The surface covered by the binder is a patchwork of helices and loops, with both nonpolar and charged side chains, on a KANL3/Tex30 alpha/beta hydrolase-like domain-containing protein from Planococcaceae.

The target sequence is: MKSINNKVIGYKGIEVPYTVMLTEDYTKKLAIFLPGAGYTTKSPLFHFAEEIFLNANYNVLRVNYQYTDKAYDDFTMTELNKAIVHDVRQVISEALKGRNYQDFYLVGKSLGTIAMGSEMLRPEFSDAKAVWVTPLLNQEQVLNTMVNSKNEALCYIGDKDRYYSAGAFELLKENPNLKSTLLPEINHRLDCQNDPLKSIDALKQIIAGIKEF

The 94-residue minibinder starts as: MKVAYMKAIYHPKTEILEVIYFDENGKILKSGLLDPHKEPKELKEGADKLLKEAKKEAEEILSNPKLSKKEKEKVREGYREVVKEIKDLAYGFD

Predicted starting complex, target first:
């Protein structure tokens, strides 16, 4: 398994690392992973999703922003919003240079869905498939993009997730291109409190959905 | 009278975060609350207010030239934990 590790200069000059995981063969397919802050591209969702995509002849871009790092301690929420939108745009732009990718998949979790809400509006991703995991539905841009997007998409969110609301979820169900799944007893970490087997079952459901997408 | 350290306490039944400021003897001097069930704009503004206050208090504590390197590191660690808890509640950093 070959990979390319690099970095870009991000918002306010803070470096943002990324990794491109390469398949054995030439490909025009790229899966873009947009993690949470503490739920990284090495966390279970992305670990298993990466194997599925590599086996399906996708290269995988891991956007490894480090928003829990000391460099970001003094950021306001407004600055953090600007940072993730800017940083993801810069990483994707750099990763696409000199490449002829034609088919895109975006998988966003939690904080990563803020940037995904911006990226999915670009003409470059008009035919991309999207997976929204524990999306921040309290962010107007995230909810509006998910509700209005024409992209084929999946959404997974738990009914114990603090960003879940029945009202927002009903709006998501009105989008015919988006298949939204409500996970019983699952919180924002994709865990069922005091029941690790239910946590594993929920993760398996998400990974199976991605594989069959 | 002077803030010496800070802590964040998450209350899981109400889902409210409490940021508490203590003097050197452990007496509570002030606190702030963050309720994630507020409207998105109000939640963001409340989180930013708490972040600004925590930063101000941490800077004032660290300005004391009599603190040892180890004492300053403990203050920074407490500040970072408070920042992490506020952002986790408001933005899902977990």

Every structure and outcome here is a computational prediction, with no laboratory measurement behind it. Each step modifies the running best, and only improvements are carried forward.

In silico, the Tyr91Phe variant's affinity improves over the start, and the change is kept. The starting design cannot be placed reliably, whereas Phe91, in the binder's second helix, settles among target Met77, Leu80, Asn81, Leu111 and Ile114. This largely nonpolar pocket probably prefers a ring without a hydroxyl.

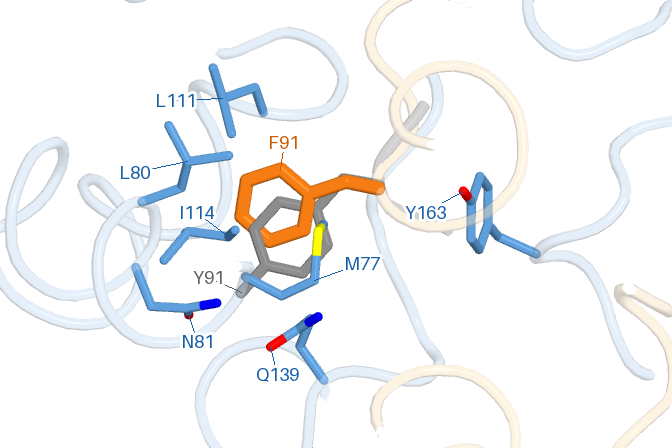
Tyr91Phe, with the old side chain gray, the new one orange, and target residues including Met77, Leu80 and Leu111 blue. Only one of the repeated predictions is pictured each time, with dashes for its possible hydrogen bonds; a bond that most other predictions lack is treated as absent in the text.

Relative to the running best, Tyr79Trp seems to leave predicted complex formation unaffected. This second-helix position trades a hydrogen bond to target Asp74 for packing against neighboring Asp73, apparently an even exchange.

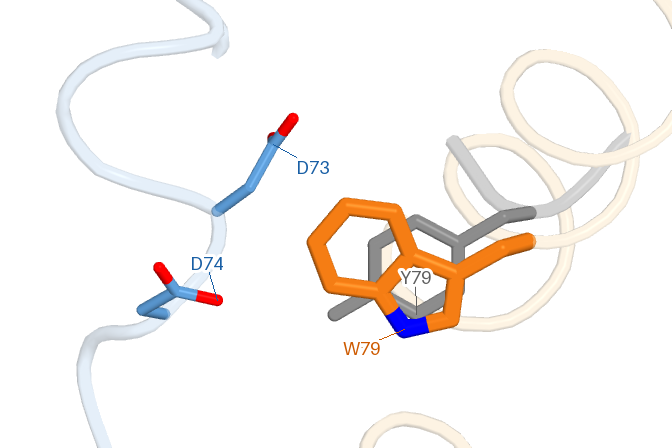
Tyr79Trp beside target Asp73 and Asp74.

Against the target, Pro40Lys+Lys87Leu makes for a worse predicted binder, with no dependable placement. Previously, first-helix Pro40 touched target Asn138, while second-helix Lys87 hydrogen-bonded to the backbone of target Tyr72, Asp73 and Phe75. Leucine cannot donate those bonds, a plausible cause, although either change could be responsible.

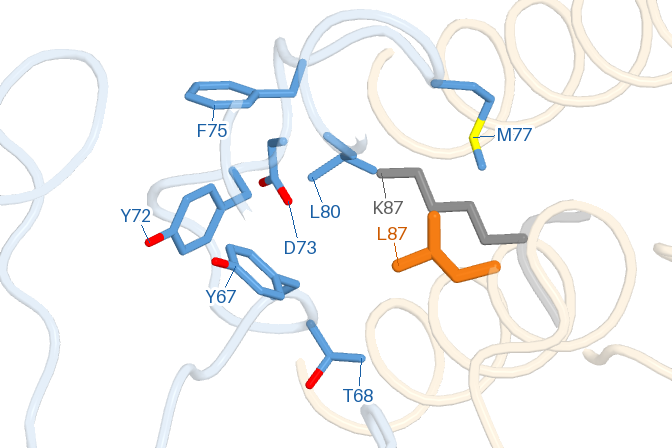
Lys87Leu with target Tyr72, Asp73, Phe75 and Leu80.

The computed affinity of Asp48Phe+Arg80Tyr declines sharply, and the binder's position becomes uncertain. First-helix Asp48 had hydrogen-bonded to the backbone of target Met77, and second-helix Arg80 to that of target Thr68, while also pairing with target Asp73. Aromatic rings may suit one or both polar sites poorly.

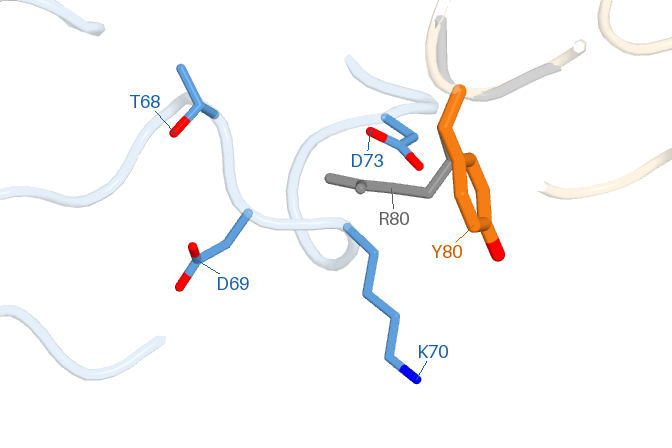
Arg80Tyr, overlaid on the earlier pose, near target Thr68, Lys70 and Asp73.

Relative to the running best, Asp94Asn seems to disfavor modelled complex formation. The binder's terminal aspartate forms salt bridges with target Arg162 and Arg189, whereas the amide variant has no convincing docked arrangement. Since size barely changes, the lost charge is the likely cause.

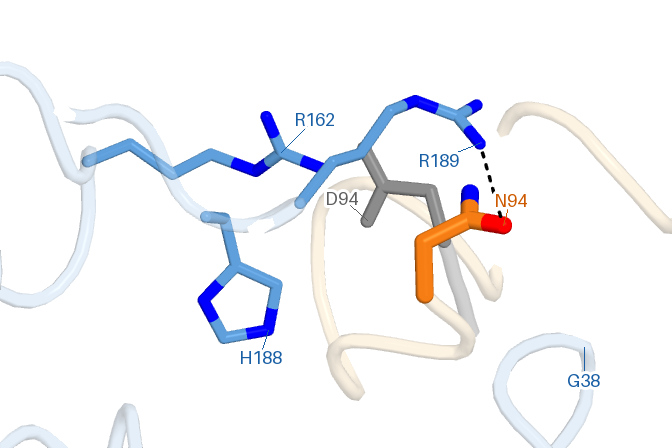
Asp94Asn with target Arg162, His188 and Arg189.

Lys44Phe+Leu89Met makes for an essentially unchanged binder in the prediction. First-helix position 44 rests on target Met77 with either side chain, while second-helix position 89 keeps its backbone bond to target Tyr163 and loses that to Arg162. The salt bridge with this arginine passes from binder Asp94 to Asp88, so gains and losses may cancel.

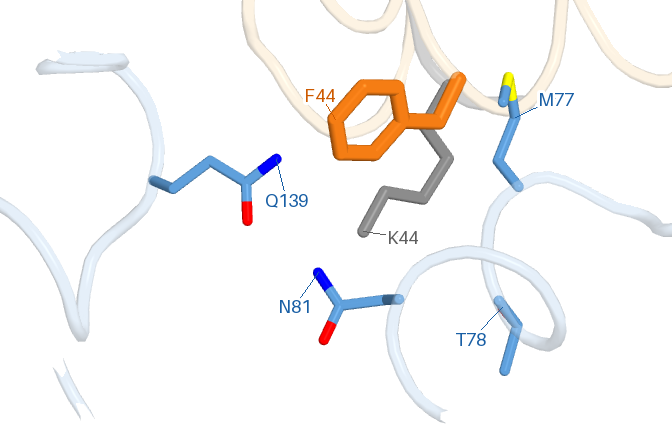
Lys44Phe near target Met77, Thr78 and Asn81.

In silico, the Asp88Ser variant's affinity is on par with the running best. This second-helix residue bonds to target Arg162 through its backbone, which may explain the tolerance. An added backbone bond to target Tyr163 brings no evident benefit.

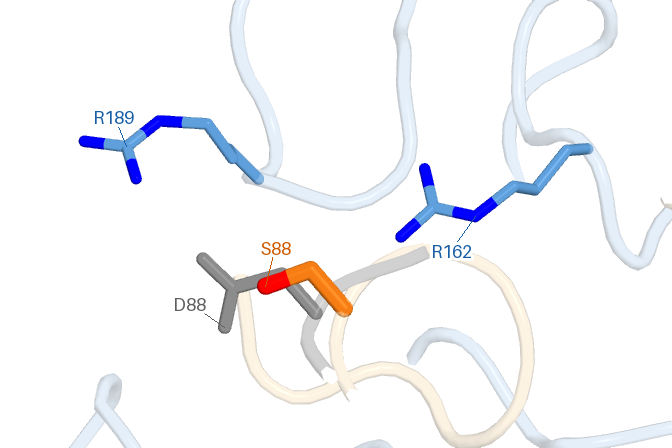
Asp88Ser with target Arg162 and Arg189.

Lys44Phe+Ala90Val seems to favor predicted complex formation, and both changes are kept. Phe44 now reaches target Thr78 as well as Met77, and second-helix Val90 presses against that methionine, which alanine only grazed. Fuller burial of the methionine is a reasonable explanation. The earlier neutral result with Phe44 points toward Val90, but valine is never tested alone.

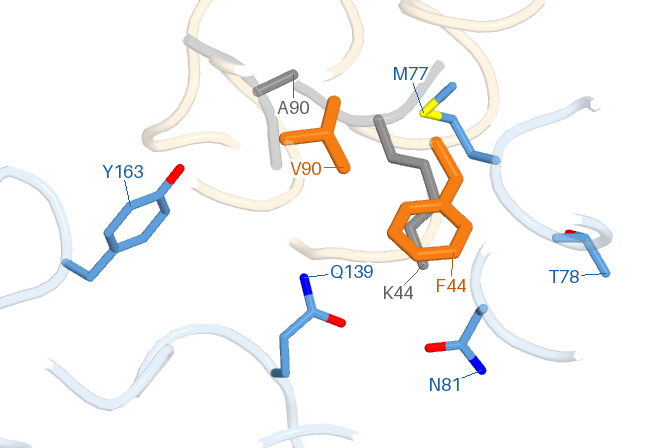
Lys44Phe+Ala90Val around target Met77, Thr78 and Tyr163.

Against the target, Phe91Tyr+Asp94Ser makes for a worse modelled binder. Tyr91 stays in the pocket and even adds a hydrogen bond to target Asn81, while Ser94 gives up the salt bridge to target Arg189. Earlier single changes suggest that both the hydroxyl and the lost charge are costly, despite the added contacts.

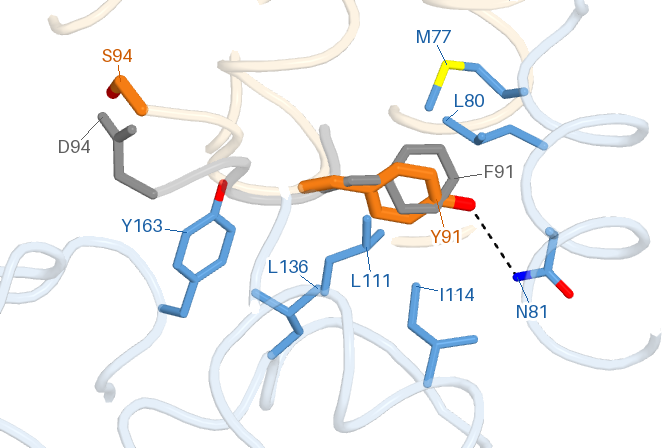
Phe91Tyr+Asp94Ser, with target Met77, Leu80, Asn81 and Leu111.

The computed affinity of Tyr79Gln is level with the running best. Tyrosine by now only brushes target Asp73 and Asp74, and glutamine makes no lasting contact, so little appears to be lost.

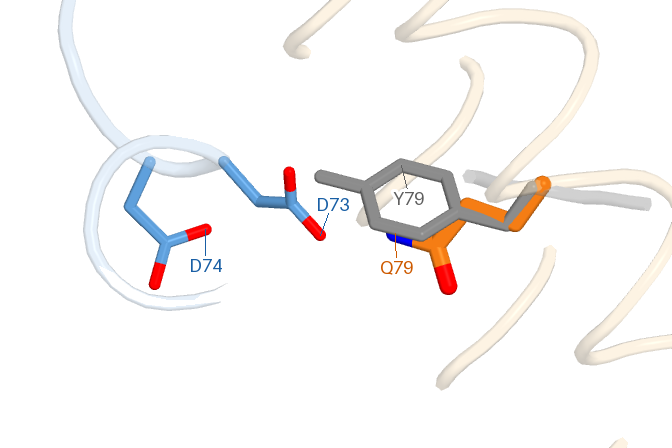
Tyr79Gln beside target Asp73 and Asp74.

Relative to the running best, Val83Asn seems to favor predicted complex formation strongly, and it is adopted. In the second helix, valine merely lay against target Asp73, whereas asparagine hydrogen-bonds to that residue's backbone. A short amide probably satisfies a polar group that valine could only cover.

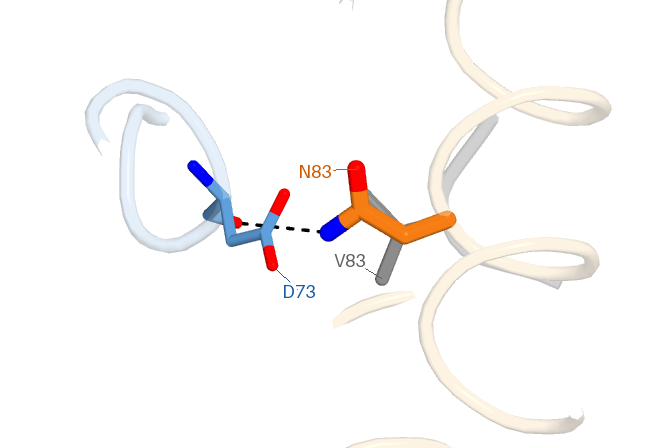
Val83Asn next to target Asp73.

Repeated on this background, Tyr79Gln makes for a far worse predicted binder. Again only a glancing contact disappears at position 79, but binder Asn83 also loses its bond to target Asp73. The ring may support that bond indirectly, which would explain why a previously harmless change now matters.

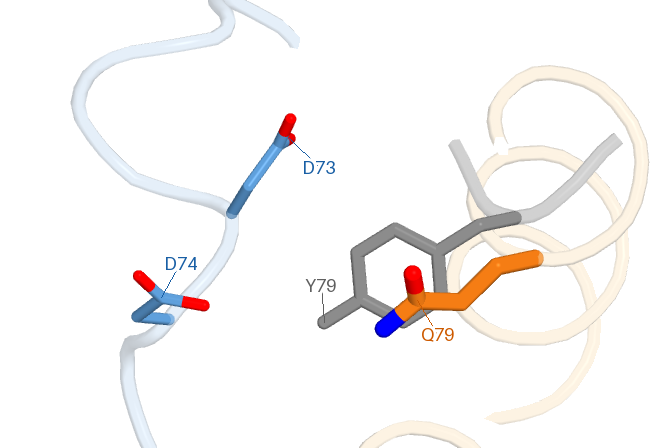
Tyr79Gln with target Asp73 and Asp74.

In silico, the affinity of Asn83Val+Phe91Ser falls far below the running best. Valine forfeits the bond to the backbone of target Asp73, and serine leaves the nonpolar pocket unfilled, making only a backbone bond to target Tyr163. Both losses probably contribute, in unknown proportions.

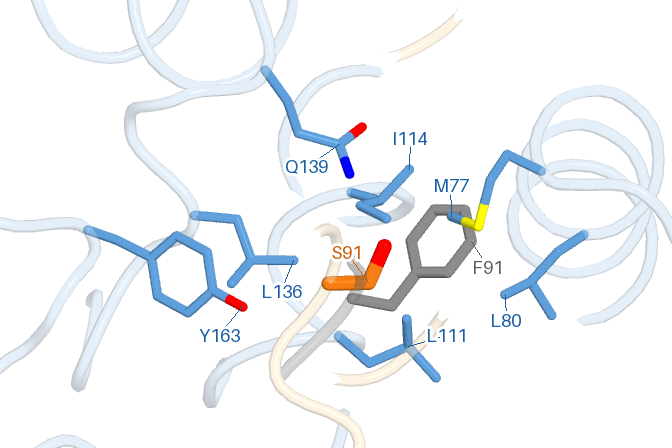
Phe91Ser among target Met77, Leu80, Leu111 and Ile114.

Leu51Lys seems to leave modelled complex formation unaffected. The first-helix leucine skims target Phe75 and Met77, while lysine lies against the methionine and bonds to the backbone of target Asp73 and Phe75. Binder Lys87 meanwhile exchanges its bond to target Tyr72 for a salt bridge with Asp73. The contacts do not explain the lack of gain.

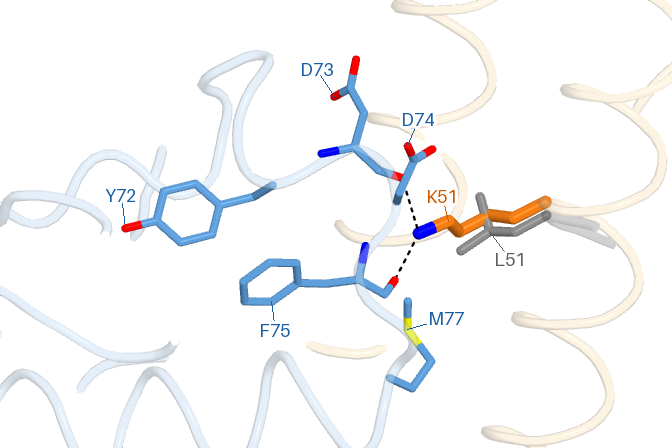
Leu51Lys near target Asp73, Phe75 and Met77.

Against the target, Lys70Glu+Arg80His makes for a better predicted binder, and both second-helix changes are retained. Binder position 70 has no persistent target contact before or after. Arg80 by this stage only leaned on the target's Lys70; histidine keeps that contact and hydrogen-bonds to target Asp73 and the Thr68 backbone. Binder Glu77 also gains a salt bridge to target Lys70. The compact ring may fit better, though an indirect effect of the charge reversal remains possible.

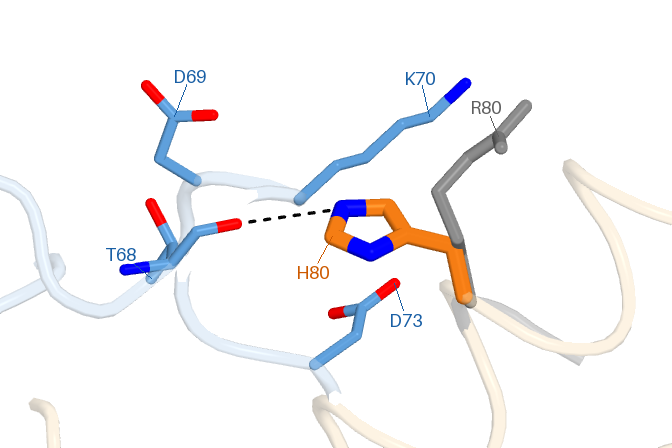
Arg80His with target Thr68, Lys70 and Asp73.

The computed affinity of Glu15Asp+Leu89Gln improves over the running best, and the pair is kept. Position 15, in the second strand, touches target Arg162 with either acid. Gln89 hydrogen-bonds to that arginine, where leucine offered only packing, and binder Tyr10 and His37 gain contacts with it too. A more polar surround plausibly suits the arginine, but neither change is isolated.

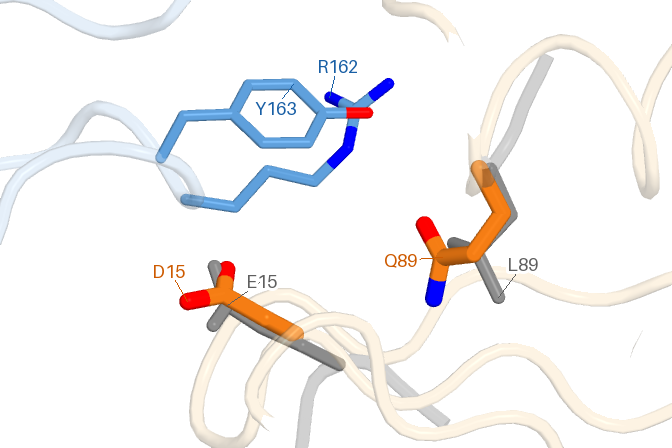
Glu15Asp+Leu89Gln beside target Arg162 and Tyr163.

The overall best design is Glu15Asp+Lys44Phe+Lys70Glu+Arg80His+Val83Asn+Leu89Gln+Ala90Val+Tyr91Phe, which has a confidently modelled interface and is predicted to bind far better than the start.

Its sequence is: MKVAYMKAIYHPKTDILEVIYFDENGKILKSGLLDPHKEPKELFEGADKLLKEAKKEAEEILSNPKLSKEEKEKVREGYHEVNKEIKDQVFGFD

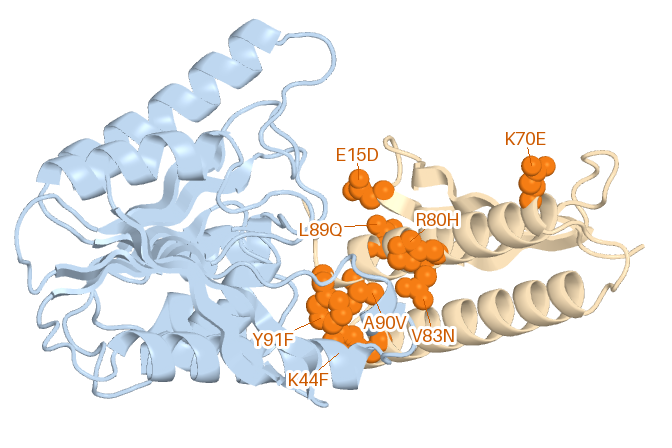
The whole final complex, with the target pale blue, the binder pale orange, and side chains that differ from the start as orange spheres.

The predictions favor a nonpolar center, with binder Phe91 in the pocket lined by target Met77, Leu80 and Ile114, and binder Phe44 and Val90 covering the methionine. Along the target stretch from Thr68 to Asp73, they favor side chains that hydrogen-bond to backbone: binder His80, Lys87 and especially Asn83, apparently supported by Tyr79. Target Arg162 and Arg189 suit polar or acidic partners, such as binder Gln89 and Asp94. The changes to avoid are tyrosine or serine at binder position 91, a neutral side chain at 94, glutamine at 79 once Asn83 is present and, on the weaker evidence of paired changes, leucine or large aromatic rings in place of the hydrogen-bonding side chains at 48, 80 and 87.